Researcher: The target is the bacterial hydrogenase assembly chaperone HypC/HupF: MCIAVPMKIVELNYPMAICEAKGVRREVNLMLLDESNVKVGDYVVVHVGTAIEVIREEEAKKIWELYEEIEALLEEG

The starting antibody Fv is: VH: QITLKESGPTLVKPTQTLTLTCTVSGFSLTSYDVNWIRQPPGKALEWLGVISSIGGTIYNAAFMSRLTITKDNSKNQVVLTMNNMDPVDTATYYCARSSDKILSLYFAYWGQGTLVTVSS VL: DIQMTQSPSSLSASVGDRVTITCKASQDISGGVAWYQQKPGKAPKLLIYDADNLETGVPDRFSGSGYGTDFTFTISSLQPEDIATYFCQQDFSVFLTFGQGTKLEIK

Here is the predicted structure of the unmutated complex.
């Protein structure tokens, strides 16, 4: 399933980062984001290995809550 | 029910352009990425590139100067175009879809593959 | 690119043997490894994902382990139908790479 997913920056060597979500770590390209706008601990929306937007932690949590709700509904089916 | 199938020429001459079509069924191209992978006879798989559900592309750097991936969501088709073919490009070409896991970049669904021979 | 190096390149074993194949990544890739089986003339079949998770429908004699750079794929008791080539793949980077394969034959 290819959707844009929030991930937390855990290591940073601009324009590359290591990001984490739900225990999974991935290399993420930050080249679409301004270097001055990213730091370790920030949340980014990742699509196909590339971060497209910096988001707030509260927004990232809401997005993951939505995904978990969708996953639960698919299990009912 | 999820299927992918590669189609196109099986023989091309050096310097010609290869065009392969991946026709998909059982899922929407607006919901999943499709990848192209090739395998030269007796050698390792080589990832070529991906076209995302929203139409973005990422290419293997070794091929990016001569590789284009496009799609038509309504026709369920993903098209690989590779310019300036050379005998070393002889390989079986696959299209593949990722698993249903969020964050997955491994392939649960593969086409049967098509052997493309590049020779005079 | 992240290089995946498999060992051994080929292997002969008897039915019932425990078979072990390894992959080494050129850098830390956390648990980002998948394992595939490929029979002649066929597309690869996914067996293991995220280093140690069994894909649905895959027999439990197949397993994987590892984290960081060193990864192991195991067949606990080799069956005749397991004759194939096995590949690892890293999915830590979007620039995906595969191991060169291990050809498994029955003695």
């Amino acid at each position: 399933m290819c959707i844009a997913v929030p991930m937390k920056i855990v290591e940073l060597n601009y324009p590359m980062a290591i990001c984490e979500a739900k225990g999974v770590r991935r290399e993420v390209n930050l080249m679409l984001l301004d270097e001055s706008n990213v730091k370790v601990g920030d949340y980014v929306v990742v699509h196909v290995g590339t971060a497209i937007e910096v988001i707030r932690e509260e927004e990232a949590k809401k997005i993951w809550e939505l995904y978990e709700e969708i996953e639960a509904l698919l299990e009912e089916g | 029910q999820i299927t992918l199938k590669e189609s196109g020429p099986t023989l091309v001459k050096p310097t010609q352009t290869l065009t392969l079509t991946c026709t998909v069924s059982g899922f929407s191209l607006t919901s999943y990425d499709v990848n192209w992978i090739r395998q030269p006879p007796g050698k390792a798989l080589e990832w070529l590139g991906v076209i995302s559900s929203i139409g973005g592309t990422i290419y293997n750097a070794a091929f990016m100067s001569r590789l284009t991936i496009t799609k038509d969501n309504s026709k369920n088709q993903v098209v690989l175009t590779m310019n300036n073919m050379d005998p070393v490009d002889t390989a079986t070409y696959y299209c593949a879809r990722s698993s249903d896991k969020i964050l997955s970049l491994y392939f649960a669904y593969w086409g049967q593959g098509t052997l493309v021979t590049v020779s005079s | 690119d992240i290089q995946m190096t498999q060992s051994p390149s080929s292997l002969s074993a008897s039915v019932g043997d425990r078979v072990t194949i390894t992959c080494k990544a050129s850098q830390d890739i956390s648990g980002g490894v998948a394992w595939y089986q490929q029979k002649p003339g066929k597309a690869p079949k996914l067996l293991i994902y995220d280093a140690d998770n069994l894909e649905t429908g895959v027999p439990d004699r197949f397993s994987g382990s590892g984290y960081g750079t060193d990864f192991t794929f195991t067949i606990s008791s080799l069956q005749p139908e397991d004759i194939a080539t096995y590949f690892c793949q890293q999915d830590f980077s979007v620039f995906l790479t595969f191991g060169q394969g291990t050809k498994l034959e029955i003695k």

Where do they meet?

Modeller: VH Ile102 and VH Leu103, in CDR-H3, cover a hydrophobic patch including target Val5, Met7 and Trp64. CDR-L3 lies along the target's Arg25–Glu27 strand, and CDR-H2 meets its His47–Val48 loop. Structures and outcomes here are all computed, not measured. Numbering is sequential along each chain; binder residues carry VH or VL, and unlabelled ones are the target's.

Researcher: Is complex formation favoured or disfavoured by phenylalanine in place of VH Ser98 and asparagine in place of VL Gly31?

Modeller: Favoured, in the prediction, so this becomes the incumbent, the design we build on. VL Asn31 hydrogen-bonds to Arg26, VH Phe98 grazes Val48, and VH Asp33 gains a hydrogen bond to His47. Neither swap can be credited alone.

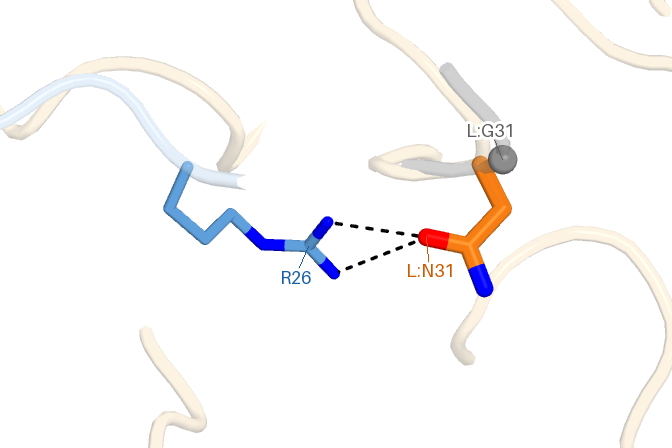
Asparagine in place of VL Gly31 beside Arg26, with old side chains gray, new ones orange and target residues blue. Dashes in these pictures mark polar contacts in a single prediction; the description keeps to bonds found in a majority of the models.

Researcher: With tyrosine in place of VH Asp33 and tryptophan in place of VH Phe98, how does binding compare?

Modeller: It is predicted to be far worse. Both rings contact Val48, and tyrosine still hydrogen-bonds to His47, but the negative charge there disappears, which may matter more.

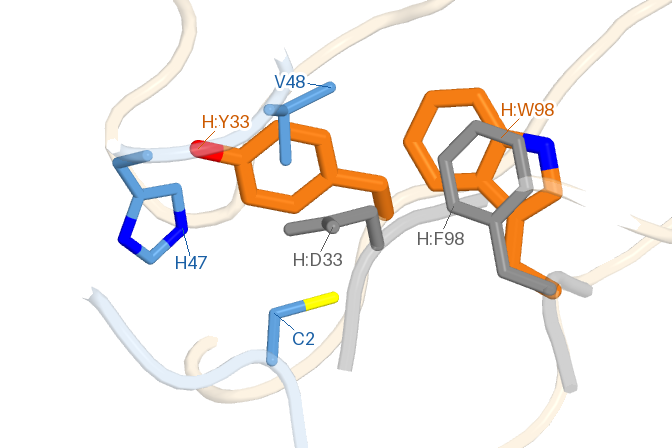
VH Tyr33 and VH Trp98 swapped in near Cys2, His47 and Val48.

Researcher: Should we expect improvement from histidine in place of VL Phe92?

Modeller: No, expect a decline. The backbone hydrogen bond with Glu27 survives, but packing against Ile18, Arg25 and Glu27 goes. The smaller, polar ring probably covers this surface poorly.

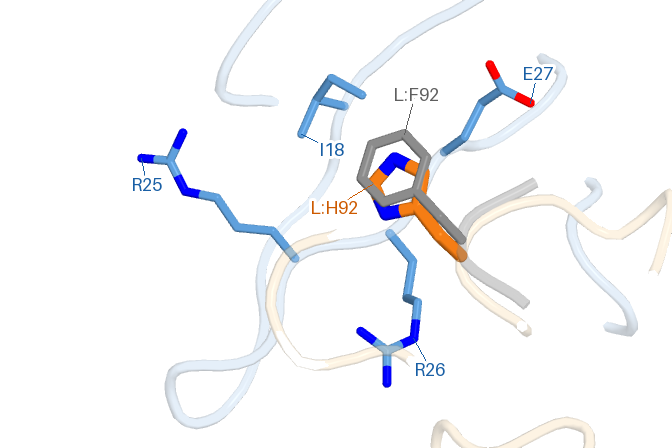
Histidine in place of VL Phe92, with Ile18 and Arg25–Glu27.

Researcher: Is the interaction reinforced by threonine, aspartate and tyrosine in place of VH Ser31, VH Ser53 and VH Ile102, plus aspartate in place of VL Asn31?

Modeller: No, it is predicted to stay level, so the incumbent remains. VL Asp31 salt-bridges Arg26, VH Asp53 hydrogen-bonds to His47 and VH Tyr102 reaches Ile3. VH Thr31 loses a backbone bond with Cys2, perhaps offsetting them.

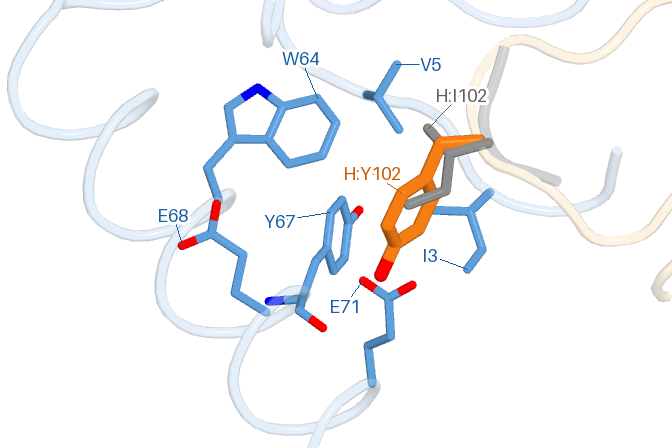
Tyrosine in place of VH Ile102, with Ile3, Val5, Trp64 and Tyr67.

Researcher: Is binding favoured by leucine, alanine and serine in place of VH Asp33, VH Ile58 and VH Lys101, plus lysine in place of VL Asn31?

Modeller: Strongly disfavoured, as modelled. No reliable arrangement emerges, so contacts cannot explain it. Lysine near Arg26 might be repelled.

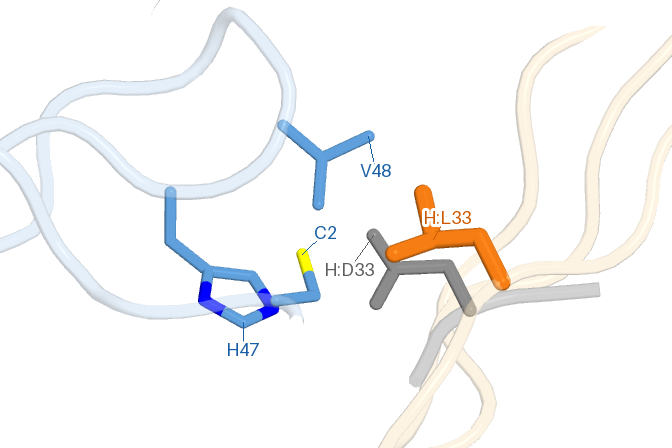
Leucine in place of VH Asp33, with Cys2, His47 and Val48.

Researcher: How does tyrosine in place of VH Asp33 compare on its own?

Modeller: Predicted binding is far worse. The ring adds packing against Cys2, His47 and Val48 and keeps the hydrogen bond, suggesting that the lost charge is what counts.

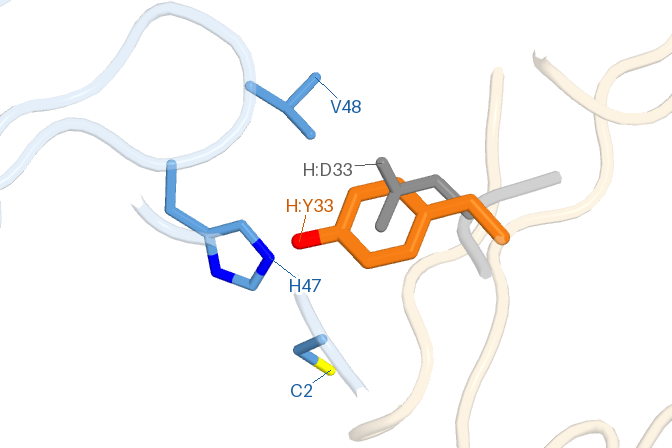
Tyrosine in place of VH Asp33, with Cys2, His47 and Val48.

Researcher: Should glycine in place of VH Ser53 and tyrosine in place of VL Gly32 improve the binder?

Modeller: No, expect a steep decline. Tyrosine spreads over Val24–Arg26, but Arg26 loses its hydrogen bond with VL Asn31 and salt bridge with VL Asp50. The ring may crowd those partners out.

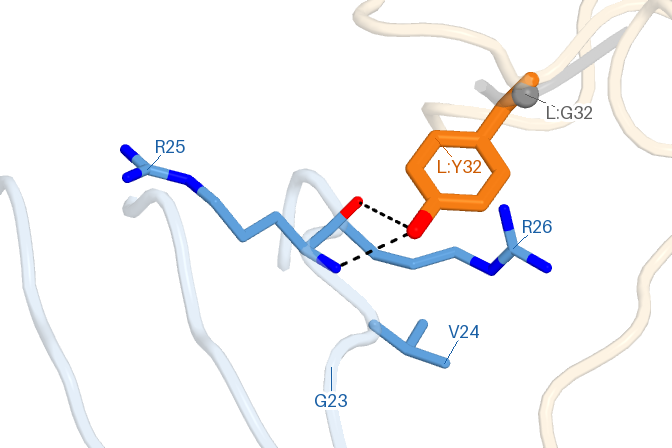
Tyrosine in place of VL Gly32, along Gly23–Arg26.

Researcher: Do asparagine in place of VH Asp33 and isoleucine in place of VL Asn31 reinforce the interaction?

Modeller: No, it is predicted to be badly undermined. Their respective hydrogen bonds to His47 and Arg26 disappear. Asparagine lacks the charge and isoleucine any polar group; either could be responsible.

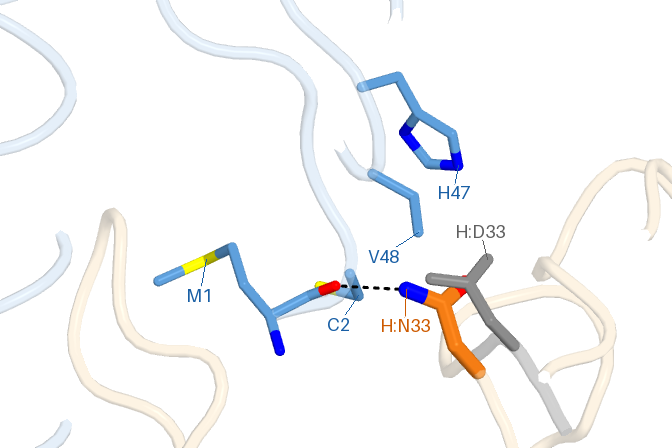
Asparagine in place of VH Asp33, with His47 and Val48.

Researcher: Is complex formation favoured by tyrosine in place of VL Ser30?

Modeller: It is essentially unaffected in the model. The ring settles against Ile18 and Arg25, while VL Asn31 loses its bond to Arg26, possibly an even trade.

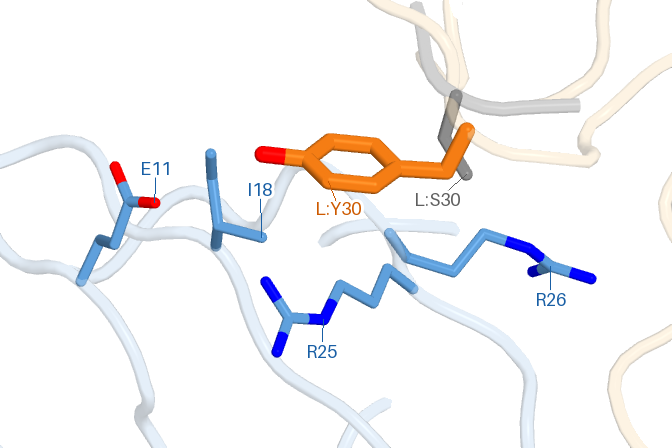
Tyrosine in place of VL Ser30, with Ile18 and Arg25.

Researcher: With alanine in place of VH Ile58, how does the variant compare?

Modeller: It is predicted to bind worse. Isoleucine only brushes Val48 and Thr50, but alanine reaches neither, so even light hydrophobic cover seems useful.

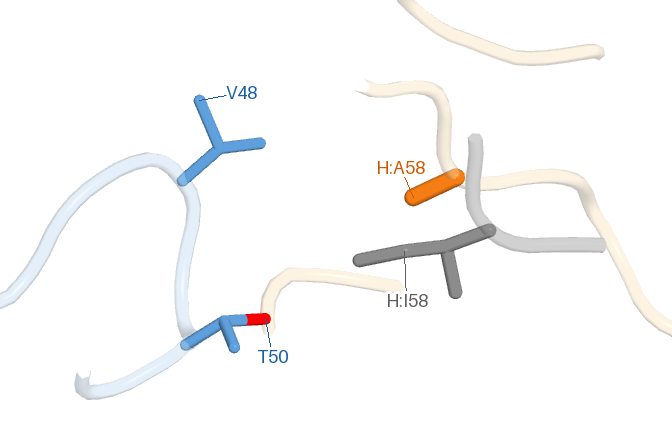
Alanine in place of VH Ile58, with Val48 and Thr50.

Researcher: Should we expect improvement from glycine and tyrosine in place of VH Ser104 and VH Leu105?

Modeller: No, expect no meaningful change. Tyrosine keeps the Val48 contact and hydrogen-bonds to the Gly49 backbone, but VH Asp33 loses its bond to His47. Glycine, like the serine, makes no lasting contact.

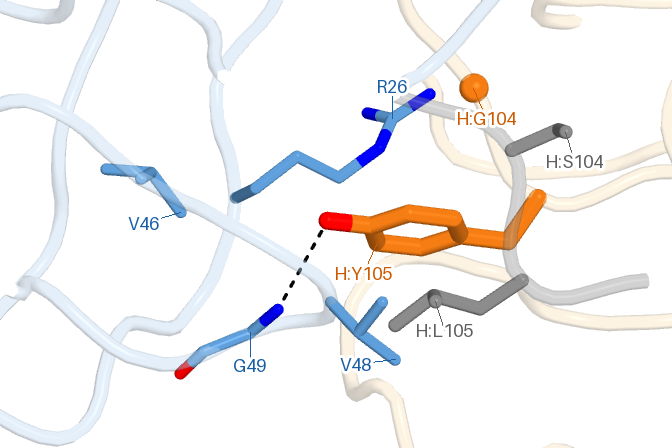
VH Gly104 and VH Tyr105 swapped in near Val48 and Gly49.

Researcher: Is the interaction reinforced by aspartate in place of VH Ser52?

Modeller: No, it is computed to be much the same. Aspartate sits more snugly against His47, but with VH Asp33 already there, another acid may be redundant.

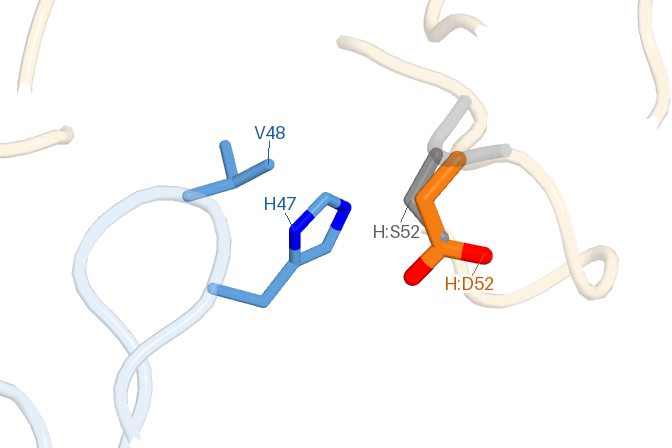
Aspartate in place of VH Ser52, with His47 and Val48.

Researcher: Is binding favoured by tyrosine in place of both VH Asp33 and VL Ser30, with aspartate in place of both VH Ser52 and VH Ser104?

Modeller: Favoured, as predicted, and all four swaps enter the incumbent. VH Asp52 hydrogen-bonds to His47, plausibly supplying the charge missing when VH Tyr33 comes alone. That tyrosine covers Cys2 and Val48, VL Tyr30 covers Ile18 and Arg25, and VH Asp104 only skims the target. VH Lys101 gains a salt bridge to Glu75, while VL Asp50 loses its bridge to Arg26. No single swap earns the credit.

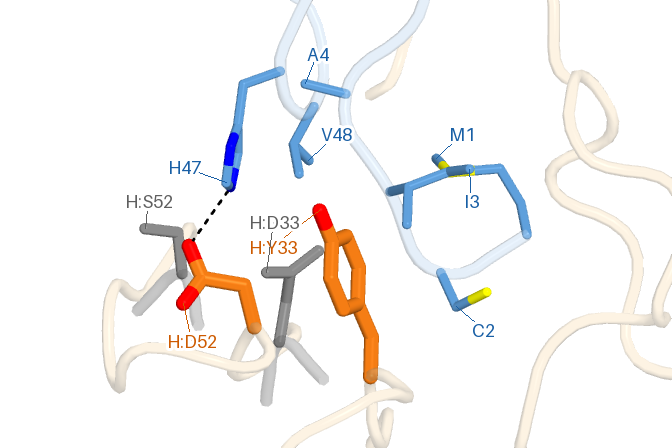
VH Tyr33 and VH Asp52 swapped in near Cys2, His47 and Val48.

Researcher: How does asparagine in place of the new VH Tyr33 compare?

Modeller: Predicted binding is comparable, so tyrosine stays. Losing its packing and His47 hydrogen bond costs little, consistent with VH Asp52 now serving His47.

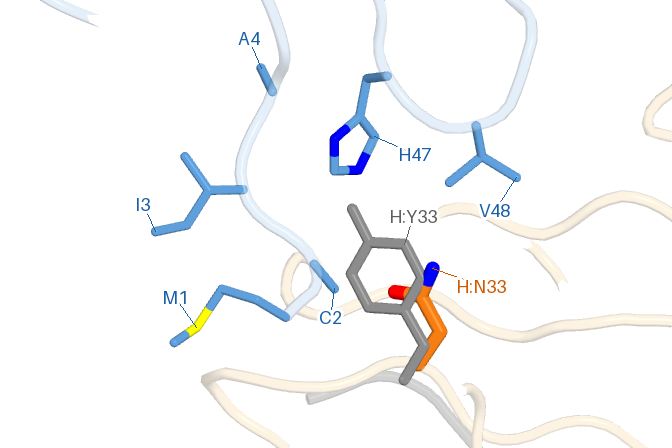
Asparagine in place of VH Tyr33, with Cys2, His47 and Val48.

Researcher: Should glycine in place of VL Val94 improve the binder?

Modeller: No, expect a large decline. Valine rests against Val48 and Gly49, whereas glycine hardly reaches them, probably leaving this loop uncovered and CDR-L3 looser.

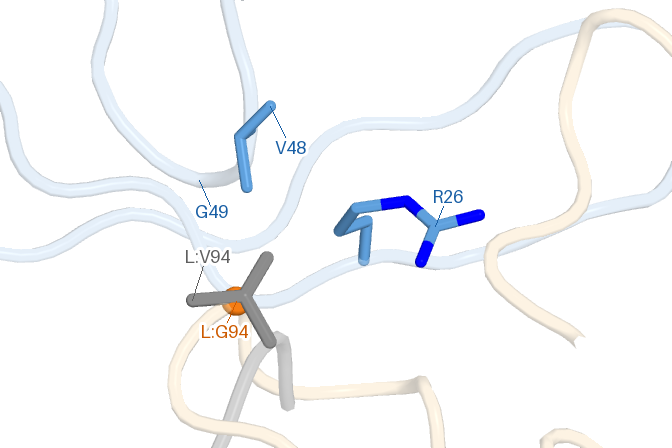
Glycine in place of VL Val94, with Val48 and Gly49.

Researcher: Is the interaction reinforced by tryptophan in place of VH Phe98 alone?

Modeller: Yes, reinforcement is predicted, and this becomes the incumbent. Phenylalanine only grazes Met1, while the larger indole lies against Cys2. That packing apparently outweighs the hydrogen bond lost between VH Asp52 and His47.

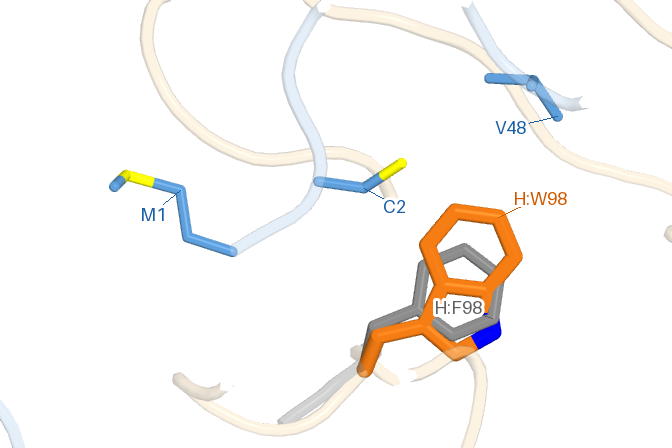
Tryptophan in place of VH Phe98, with Met1, Cys2 and Val48.

Researcher: Is binding favoured by lysine, leucine and arginine in place of VH Ile58, VH Ser99 and VH Leu105, plus arginine in place of VL Tyr30?

Modeller: Heavily disfavoured in the prediction, with no trustworthy structure to inspect. In the incumbent, VH Leu105 and VL Tyr30 lie against Arg26 and Arg25, so charge repulsion is a reasonable guess.

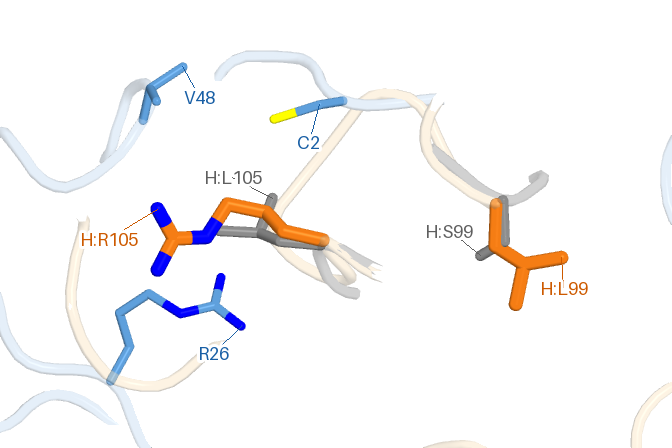
VH Arg105 and VH Leu99 swapped in and overlaid on the earlier pose, with Cys2, Arg26 and Val48.

Researcher: How does binding compare with phenylalanine and valine in place of VH Ile58 and VH Leu105, and leucine and aspartate in place of VL Tyr30 and VL Asn31?

Modeller: It is predicted to be far worse. The replaced residues contact Val48, Arg26, Ile18, Arg25 and Gly23, but the variant cannot be placed with confidence, so the cause is unresolved.

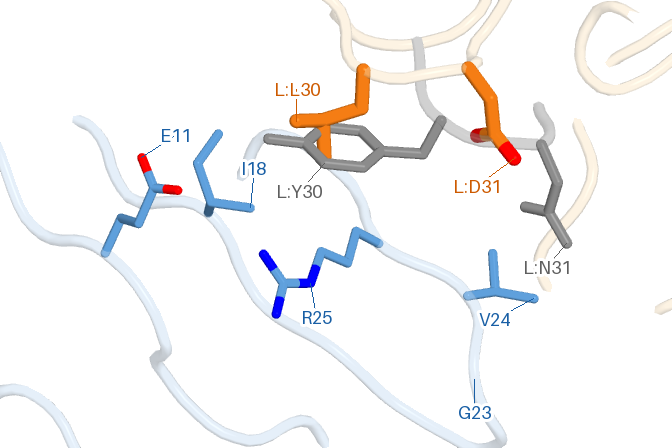
VL Leu30 and VL Asp31 swapped in near Ile18, Gly23 and Arg25.

Researcher: Which design is best overall?

Modeller: The incumbent, predicted to bind far better than the start. It carries VH Tyr33, VH Asp52, VH Trp98, VH Asp104, VL Tyr30 and VL Asn31: VH: QITLKESGPTLVKPTQTLTLTCTVSGFSLTSYYVNWIRQPPGKALEWLGVIDSIGGTIYNAAFMSRLTITKDNSKNQVVLTMNNMDPVDTATYYCARWSDKILDLYFAYWGQGTLVTVSS VL: DIQMTQSPSSLSASVGDRVTITCKASQDIYNGVAWYQQKPGKAPKLLIYDADNLETGVPDRFSGSGYGTDFTFTISSLQPEDIATYFCQQDFSVFLTFGQGTKLEIK

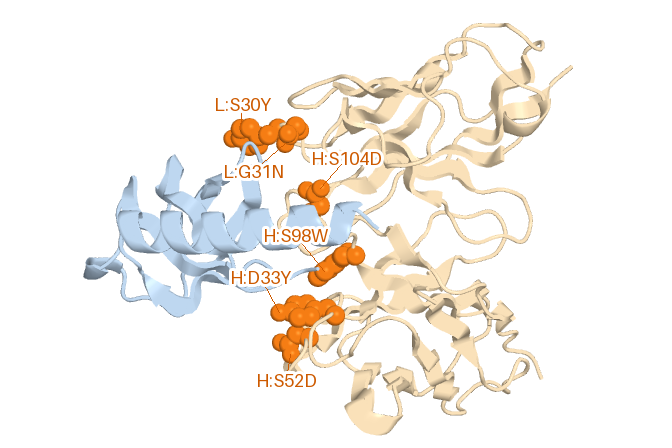
The whole final complex, target pale blue and binder pale orange, with side chains changed from the start as orange spheres.

Researcher: What does this target want from a binder?

Modeller: The predictions favour an acid near His47, from VH position 33 or 52, and hydrophobic cover for Val48 from VL Val94 and VH Ile58. They favour aromatic rings at VL Phe92, along the Arg25–Glu27 strand, and VH Trp98, against Cys2. VH Ile102 and VH Leu103 fill the hydrophobic patch and VL Asp91 pairs with Arg26, though no variant isolates their contributions.

They argue against leaving His47 without an acid, trimming the side chains over Val48 and, less certainly, putting bulk at VL Gly32 or positive charge near Arg25 and Arg26. Extra contacts alone often bring no predicted gain, and a swap that fails in one setting can be accommodated once its neighbours change.